# Editing a minibinder against a bacterial nucleotidyl transferase domain-containing protein

The target is a nucleotidyl transferase domain-containing protein from bacteria.

Target sequence: MKAILISAGKGERLYPLTKNTPKSLLEVGNGLTLLETQLHSLSENNIKDIIIIIGYKAEQIEAKIKDYHGKLNIKTIFNPFFDISNNLLSVWMARYCMNEDFISINGDDIFSPVVVENLLKSKHDITMVIDEKNEYDDDDMKVIHKDGQILEVSKKIDSKKANGESIGMIKFSNKGPKIYTNMLEEMVRDPENRNVFYLKAIQQIIDRGYKVNYSLCKETDWSELDFHPDLKLIRTYLKRNNILENLITKSDS

Starting binder sequence: MKLTLEEALKKADELAEEYKNSPDEDIRELIEESEKYYKIYRDRGNEEDASKTLKKFIKFLKRQ

The two are predicted to dock like this:
């Protein structure tokens, strides 16, 4: 099993913290960077083959991953257009790493190991991780699902009709990698798709009649680093749950 | 249930008052940080992020 982290963006909403540091290398608590929390949860599930799609301040991420030589197999794919494109183009640049089963993960996500553990149990071609909440906001990447399938994924879904939120984690297995890479190739050939979120590819896959299944996660098992208030919430969450403290202590001792 | 901005403010103030003397320093700091960023976003006219700050604060404390 391979993981692909989508981490090319500038993190502009976190300026000035991101002036000289990519979002992935911001400290989120317990002496850990955002990237290190992701690597921990993947490693706890024996996922040691990691692809990081990089862009903004790529050299710093390239230097950081050297700390894991011999522990994890981490490779990078550089998107040189990170400042003039959105993440559909970033994932398309990783298409040659999508020839076998993989998990695609948003680079701003923090997730506990149990989220990955539950996702790995799926036997479906394409499985999206979702959080079922009581209510949804306009900024949520909302979904509509029925009978075990995702029917729609968009921020534009009416909050009253939504019955889940995508956390930005998707497992592709069996036929899923080929379905996804074929769709990415088709979409990037249209100039209108070169500045869009990768989840539009998932919506087009659904529209073509392919099944996209889901795995549930708890609201307490994930978060995202998007804007400044998130830093205190994440730091408090990590501290209270001791999710990563024991790993750092063991590694340092 | 959906909260309007006014309802979110009222709920956030109730929770802040309830936890103001919490023995947990992290909770007291969260209250201060949430008030700080709410005011920053409000004063900049960024109603979306002001509201999001309150809702995330409320959600976190309800889960405690």
């Amino acid at each position: 099993m391979k993981a692909i982290l989508i981490s090319a963006g500038k993190g502009e909403r976190l300026y000035p913290l991101t002036k000289n540091t990519p979002k992935s290398l911001l400290e989120v608590g317990n002496g850990l960077t955002l990237l290190e929390t992701q690597l921990h949860s993947l490693s706890e599930n024996n996922i040691k083959d990691i692809i990081i799609i990089i862009g903004y301040k790529a050299e710093q991420i390239e230097a950081k991953i050297k700390d894991y030589h011999g522990k994890l197999n981490i490779k990078t794919i550089f998107n040189p257009f990170f400042d003039i494109s959105n993440n559909l183009l970033s994932v398309w640049m990783a298409r040659y790493c999508m020839n076998e089963d993989f998990i695609s993960i948003n680079g701003d996500d923090i997730f506990s190991p149990v989220v990955v553990e539950n996702l790995l149990k799926s036997k479906h071609d394409i499985t999206m991780v979702i959080d079922e909440k009581n209510e949804y906001d306009d900024d949520d990447m909302k979904v509509i699902h029925k009978d075990g399938q995702i029917l729609e994924v968009s921020k534009k879904i009416d909050s009253k009709k939504a019955n889940g939120e995508s956390i930005g984690m998707i497992k592709f297995s069996n036929k899923g990698p080929k379905i996804y890479t074929n769709m990415l190739e088709e979409m990037v050939r249209d100039p209108e798709n070169r500045n869009v979120f990768y989840l539009k590819a998932i919506q087009q896959i659904i529209d073509r009649g392919y099944k996209v299944n889901y795995s549930l996660c708890k609201e307490t098992d994930w978060s995202e680093l998007d804007f400044h208030p998130d830093l205190k919430l994440i730091r408090t969450y990590l501290k209270r749950n001791n999710i990563l403290e024991n790993l750092i202590t063991k590694s340092d001792s | 249930m959906k909260l309007t901005l006014e309802e979110a403010l009222k709920k956030a103030d109730e929770l802040a008052e309830e936890y103001k003397n919490s023995p947990d320093e992290d909770i007291r700091e969260l209250i201060e940080e949430s008030e700080k960023y709410y005011k920053i976003y409000r004063d900049r006219g960024n109603e979306e992020d002001a509201s999001k700050t309150l809702k995330k604060f409320i959600k976190f404390l309800k889960r405690q």

All structures and outcomes here are computed predictions, and none has been tested in an experiment.

Round 1. True or false: compared with the starting design, Y37W changes predicted binding very little. Prediction: false; binding improves greatly, and the edit is kept. Binder position 37, in helix 2, lies against the target's H228 and P229 whether it holds tyrosine or tryptophan. Since the partners are the same, the larger indole probably covers their rings more fully. The gain comes even though binder I27 loses its packing against target R240.

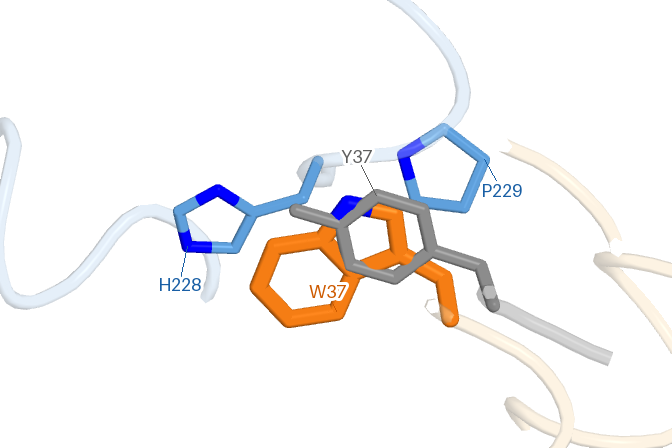
Y37W beside target H228 and P229, with the old side chain in gray, the new one in orange and target residues in blue. These views use one predicted model apiece and draw its polar contacts as dashes; the description keeps to bonds found in a majority of the models.

Round 2. Does the K56P variant still hold onto the target as well as before in the model? Prediction: no, it holds on far less well, so K56 stays. This helix 3 lysine forms a salt bridge with target D230 and rests against F227 and L233. With proline, the binder cannot be placed reliably. Proline removes the charge and tends to disrupt a helix, and either effect could be responsible.

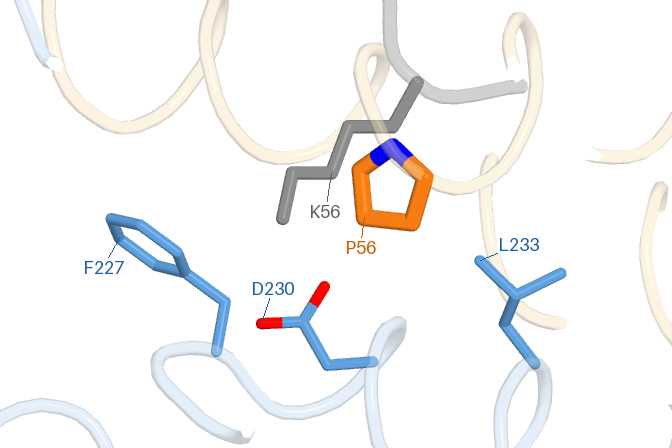
K56P with target F227, D230 and L233.

Round 3. Is L30V expected to raise or lower affinity? Prediction: it raises affinity, and the edit is carried forward. In helix 2, valine touches target K232 and L233 just as leucine does. Nearby, binder D26 gains contact with target T236, while binder K56 trades packing against target L233 for packing against D230. The smaller nonpolar side chain may let the helix settle more comfortably.

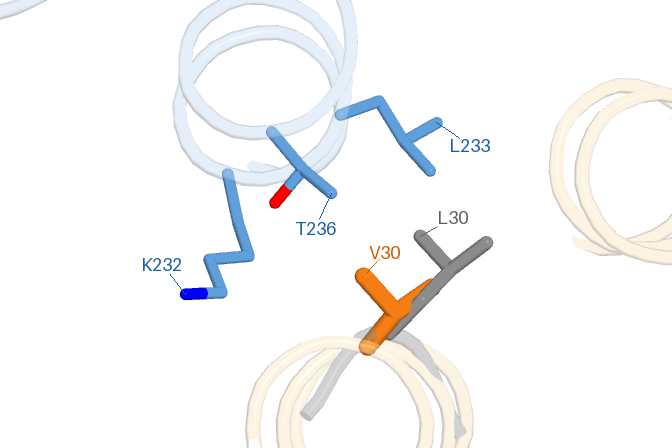
L30V with target K232, L233 and T236.

Round 4. Is M1R/K52V modelled to bind more tightly or more loosely than the best design so far? Prediction: much more loosely, and neither edit is kept. Beforehand, the binder's N-terminal M1 makes a backbone hydrogen bond to target E135. K52, in helix 3, forms salt bridges with target D139 and D226 and leans on F227, though it lies near the positive R13. The variant has no dependable modelled position. Losing those bridges is a plausible cause, but the two edits cannot be separated.

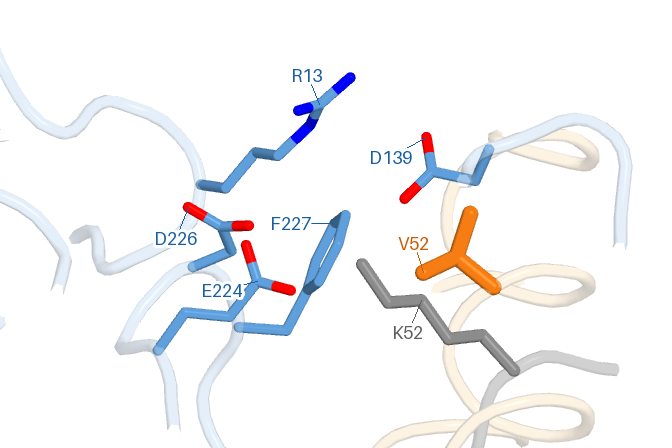
K52V with target R13, D139, E224, D226 and F227.

Round 5. Is K2E predicted to improve on the best design so far? Prediction: no, it is roughly equal, and K2 stays. In the binder's N-terminal loop, a backbone hydrogen bond to target E135 gives way to a negative charge near target D138, while binder M1 picks up contact with target K160. These changes may offset each other, or this loop position may matter little.

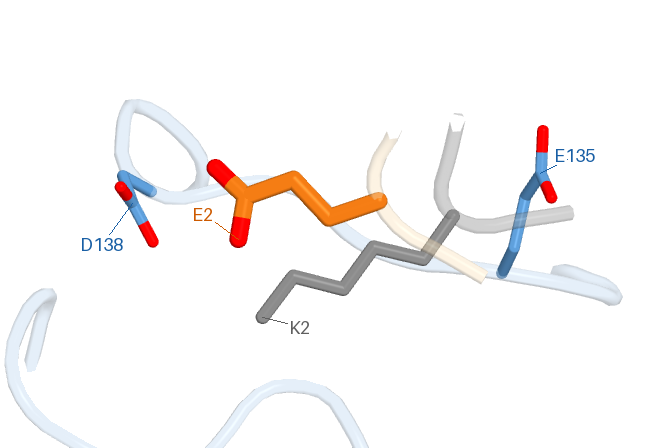
K2E with target E135 and D138.

Round 6. True or false: compared with the best design so far, W37Y/Q64E changes predicted binding very little. Prediction: false; binding deteriorates sharply, and the pair is dropped. Y37 still meets target H228 and P229. At the binder's C-terminus, E64 turns a hydrogen bond with target R240 into a salt bridge, and elsewhere binder M1 loses its bond to target E135. Round 1 casts suspicion on the smaller ring, but Q64E may also contribute.

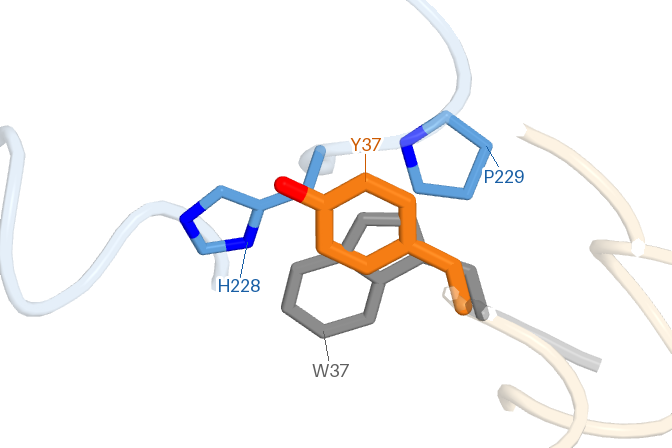
W37Y with target H228 and P229.

Round 7. Does the V30D variant keep as good a hold on the target in the model? Prediction: no, its hold is much weaker, so V30 stays. Aspartate keeps contact with target K232 and L233, adding a salt bridge to K232 and a hydrogen bond to T236, while binder D26 loses its contact with that threonine. Stripping water from a charge beside the nonpolar L233 probably costs more than the new bonds repay.

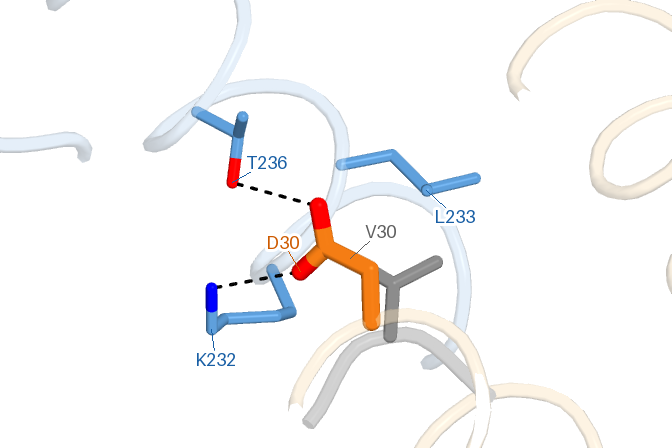
V30D with target K232, L233 and T236.

Round 8. Is T53V expected to enhance or reduce affinity? Prediction: it reduces affinity greatly, and T53 stays. In helix 3, threonine sits against target P229. Valine touches both P229 and F227, while binder M1 loses its hydrogen bond to target E135. These contacts do not readily explain so large a loss. The side chains are similar in shape, which suggests that the hydroxyl matters.

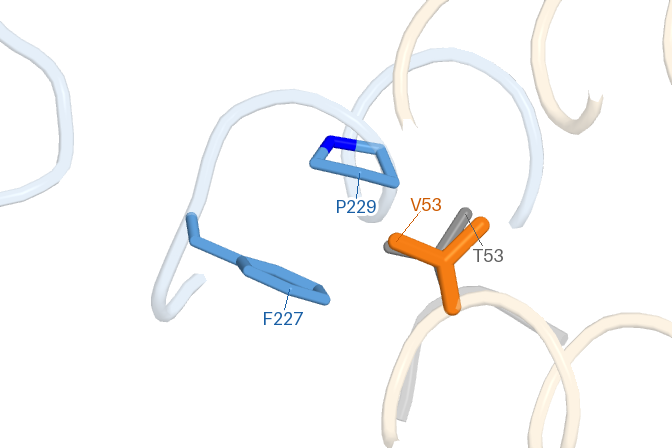
T53V with target F227 and P229.

Round 9. Would you expect D26P/W37V to bind more tightly or more loosely than the best design so far? Prediction: far more loosely, and both edits are discarded. In helix 2, D26 touches target T236 and pairs with K239, while W37 covers target H228 and P229. After the edits, the model finds no trustworthy arrangement of the complex. The lost charge, proline's constrained backbone and the missing ring could each play a part.

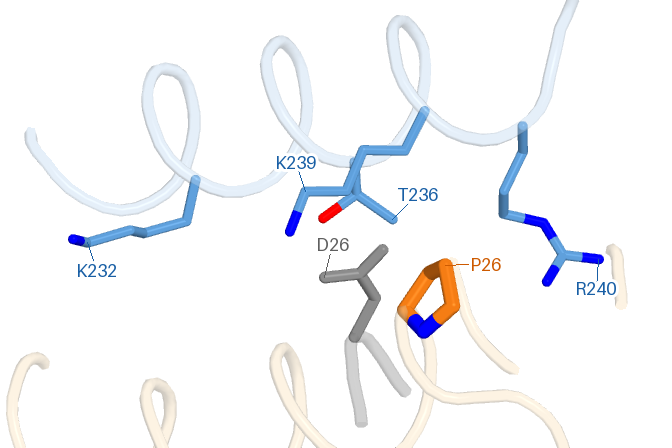
D26P with target K232, T236, K239 and R240.

Round 10. Is E48W predicted to be an advance on the best design so far? Prediction: no, the two are about level, and the edit is not kept. In helix 3, E48 sits near the similarly charged target D139. Tryptophan removes that repulsion and lies against D138 and D139, and binder K56 regains contact with target L233. A large nonpolar ring probably gains little against acidic side chains that prefer water.

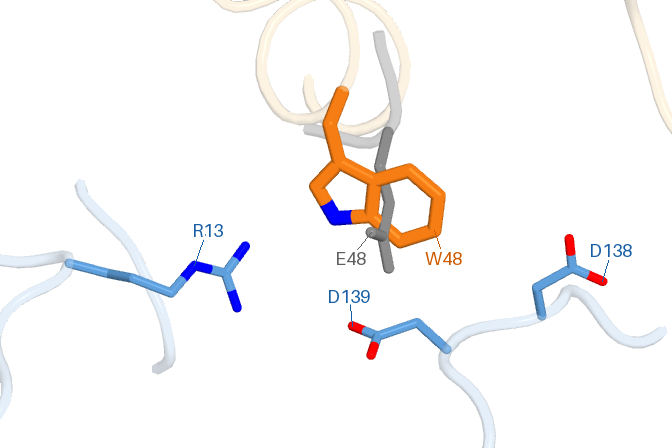
E48W with target R13, D138 and D139.

Round 11. True or false: E29I leaves predicted binding close to that of the best design so far. Prediction: false; binding deteriorates, so E29 stays. In helix 2, isoleucine preserves glutamate's packing against target K232 but cannot form its salt bridge. Binder D26 also loses contact with target T236, while binder K56 gains contact with target L233. The missing charge or the bulky, branched shape could be at fault.

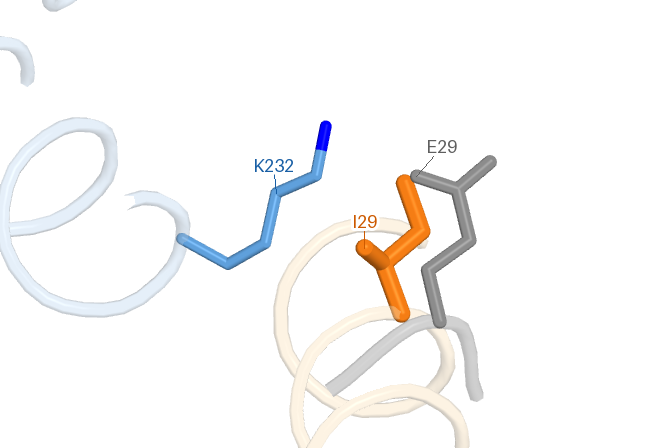
E29I with target K232.

Round 12. Does the I27S variant still hold onto the target as well in the model? Prediction: no, it holds on much less well, and I27 stays. This helix 2 isoleucine only grazes target R240. Serine makes a hydrogen bond to it, while binder M1 loses its bond to target E135. The contacts leave the size of the loss unexplained; isoleucine may help support the binder's own fold.

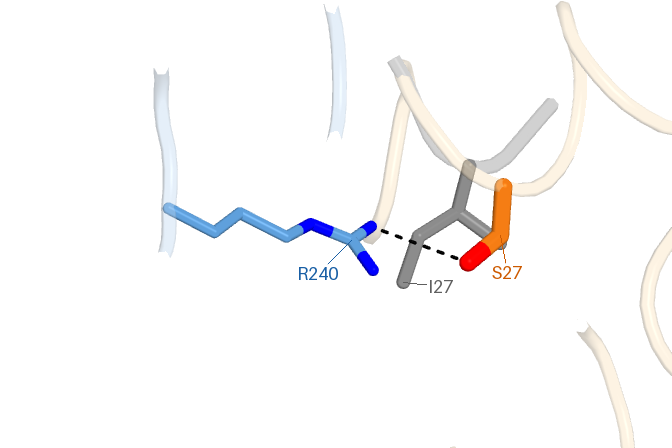
I27S with target R240.

Round 13. Is E33D/E48H expected to strengthen or weaken affinity? Prediction: it strengthens affinity, and both edits are carried forward. In helix 2, the shorter D33 still rests against target K232. In helix 3, H48 replaces a repulsion with a hydrogen bond to target D139, and binder K56 regains contact with target L233. The new bond is an attractive explanation, but neither edit is tested alone, so the credit belongs to the pair.

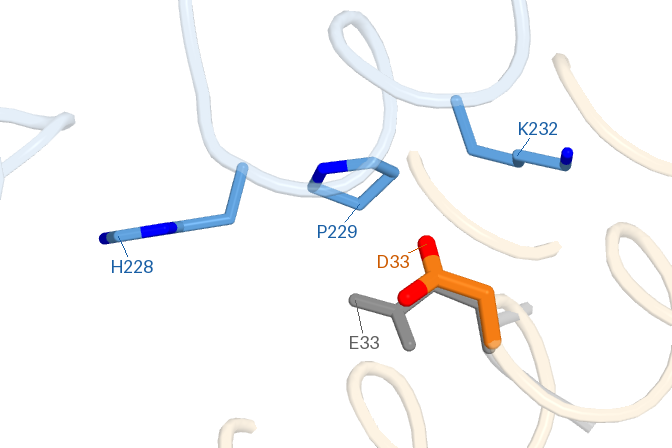
E33D with target H228, P229 and K232.

Round 14. Is K52W computed to bind more tightly or more loosely than the best design so far? Prediction: more loosely, so K52 stays. Tryptophan touches target D139 and F227 and removes the repulsion with R13, but gives up lysine's salt bridges to D139 and D226. A positive charge that reaches both acids appears to be worth more here than a broad ring.

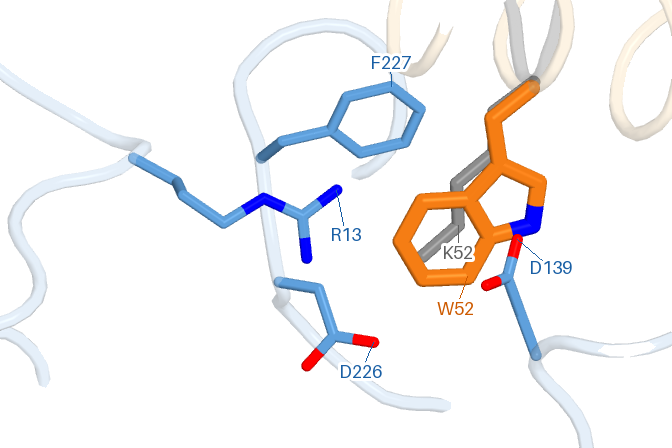
K52W with target R13, D139, D226 and F227.

Round 15. Is E29A predicted to improve on the best design so far? Prediction: no, it is roughly equal, and E29 stays. Alanine loses the salt bridge and hardly reaches target K232, while binder V30 and H48 gain packing against target T236 and D139, respectively. The bridge therefore seems dispensable, and the loss in round 11 may owe more to isoleucine's shape, although the surrounding design has since changed.

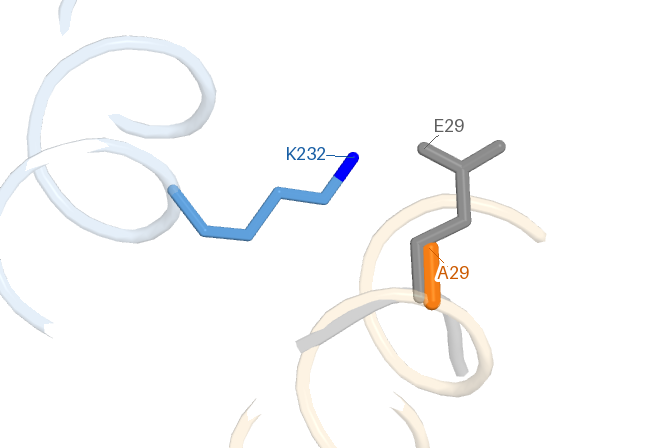
E29A with target K232.

Round 16. True or false: compared with the best design so far, D49L changes predicted binding very little. Prediction: true, and the edit is not adopted. In helix 3, D49 forms a salt bridge with target R13 and touches F227. Leucine lies against both without the bridge, so nonpolar contact may make up for the lost charge pair.

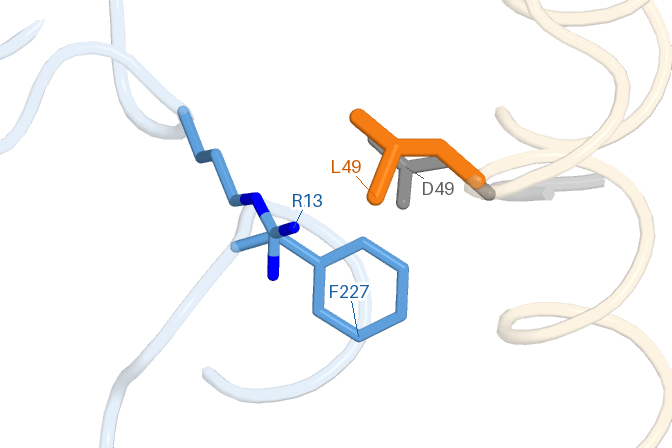
D49L with target R13 and F227.

Round 17. Does the F60H variant grip the target as well as before in the model? Prediction: no, it grips less well, so F60 stays. Both rings reach from helix 3 to target L233 and T236. With the partners unchanged, the likely difference is that the smaller, more polar histidine is a poorer match for leucine and for threonine's methyl group.

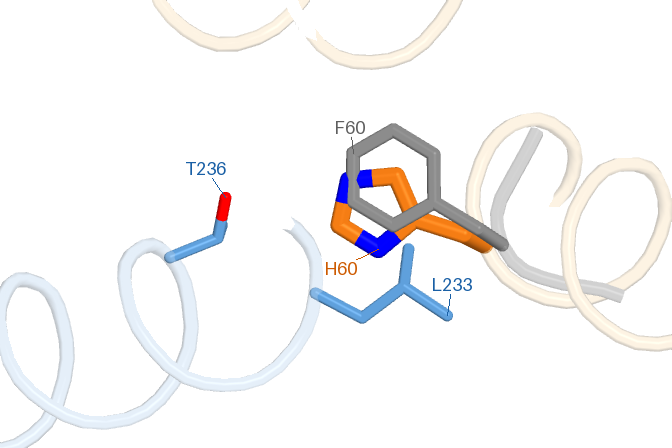
F60H with target L233 and T236.

Round 18. Is W37Y alone expected to enhance or reduce affinity? Prediction: it reduces affinity, and W37 stays. Tyrosine keeps the contacts with target H228 and P229 but presumably covers them less fully, in agreement with round 1. The loss is smaller than in round 6, but positions 33 and 48 now differ too, so the gap cannot be assigned to Q64E.

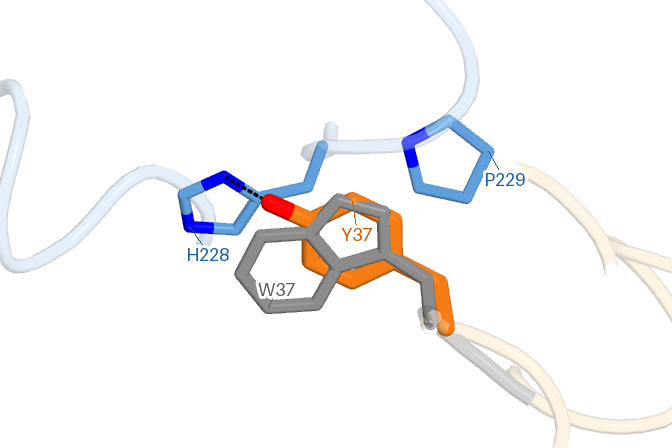
W37Y with target H228 and P229.

The best design overall comes from round 13 and carries L30V/E33D/Y37W/E48H. It is predicted to bind far better than the starting design, and its interface is modelled with confidence.

Final binder sequence: MKLTLEEALKKADELAEEYKNSPDEDIREVIEDSEKWYKIYRDRGNEHDASKTLKKFIKFLKRQ

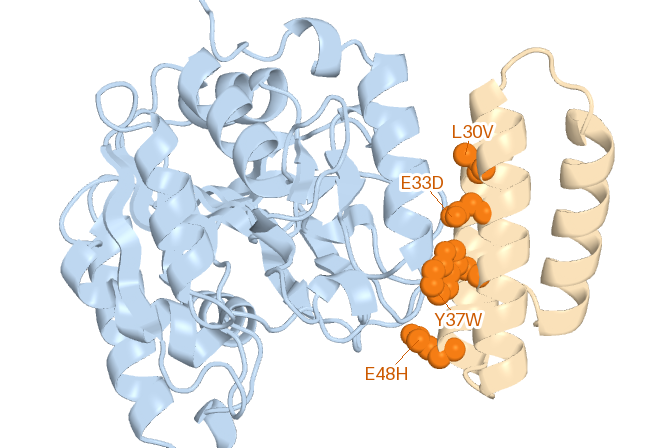
The whole final complex, with the target in pale blue, the binder in pale orange and side chains that differ from the start as orange spheres.

The predictions favor a binder whose helices 2 and 3 cover the target from F227 to T236 with well-fitted side chains. They prefer tryptophan at binder position 37 against target H228 and P229, a compact nonpolar valine at 30 against target K232 and L233, and phenylalanine over histidine at 60 against target L233 and T236. They also favor keeping binder T53 and I27, for reasons the contacts do not settle.

Around that patch, the predictions favor lysine at binder position 52, facing target D139 and D226, and the combination of binder D33 and H48. Binder K56 pairs with target D230, though it is compared only with proline. Binder positions 2, 29, 48 and 49 each tolerate a very different side chain, although 29 accepts alanine and not isoleucine. The predictions argue against proline at 56, a negative charge at 30 and a smaller ring at 37. They also warn against judging an edit by the bonds it adds: aspartate at 30 and serine at 27 both gain polar contacts, yet the nonpolar residues they replace are strongly preferred.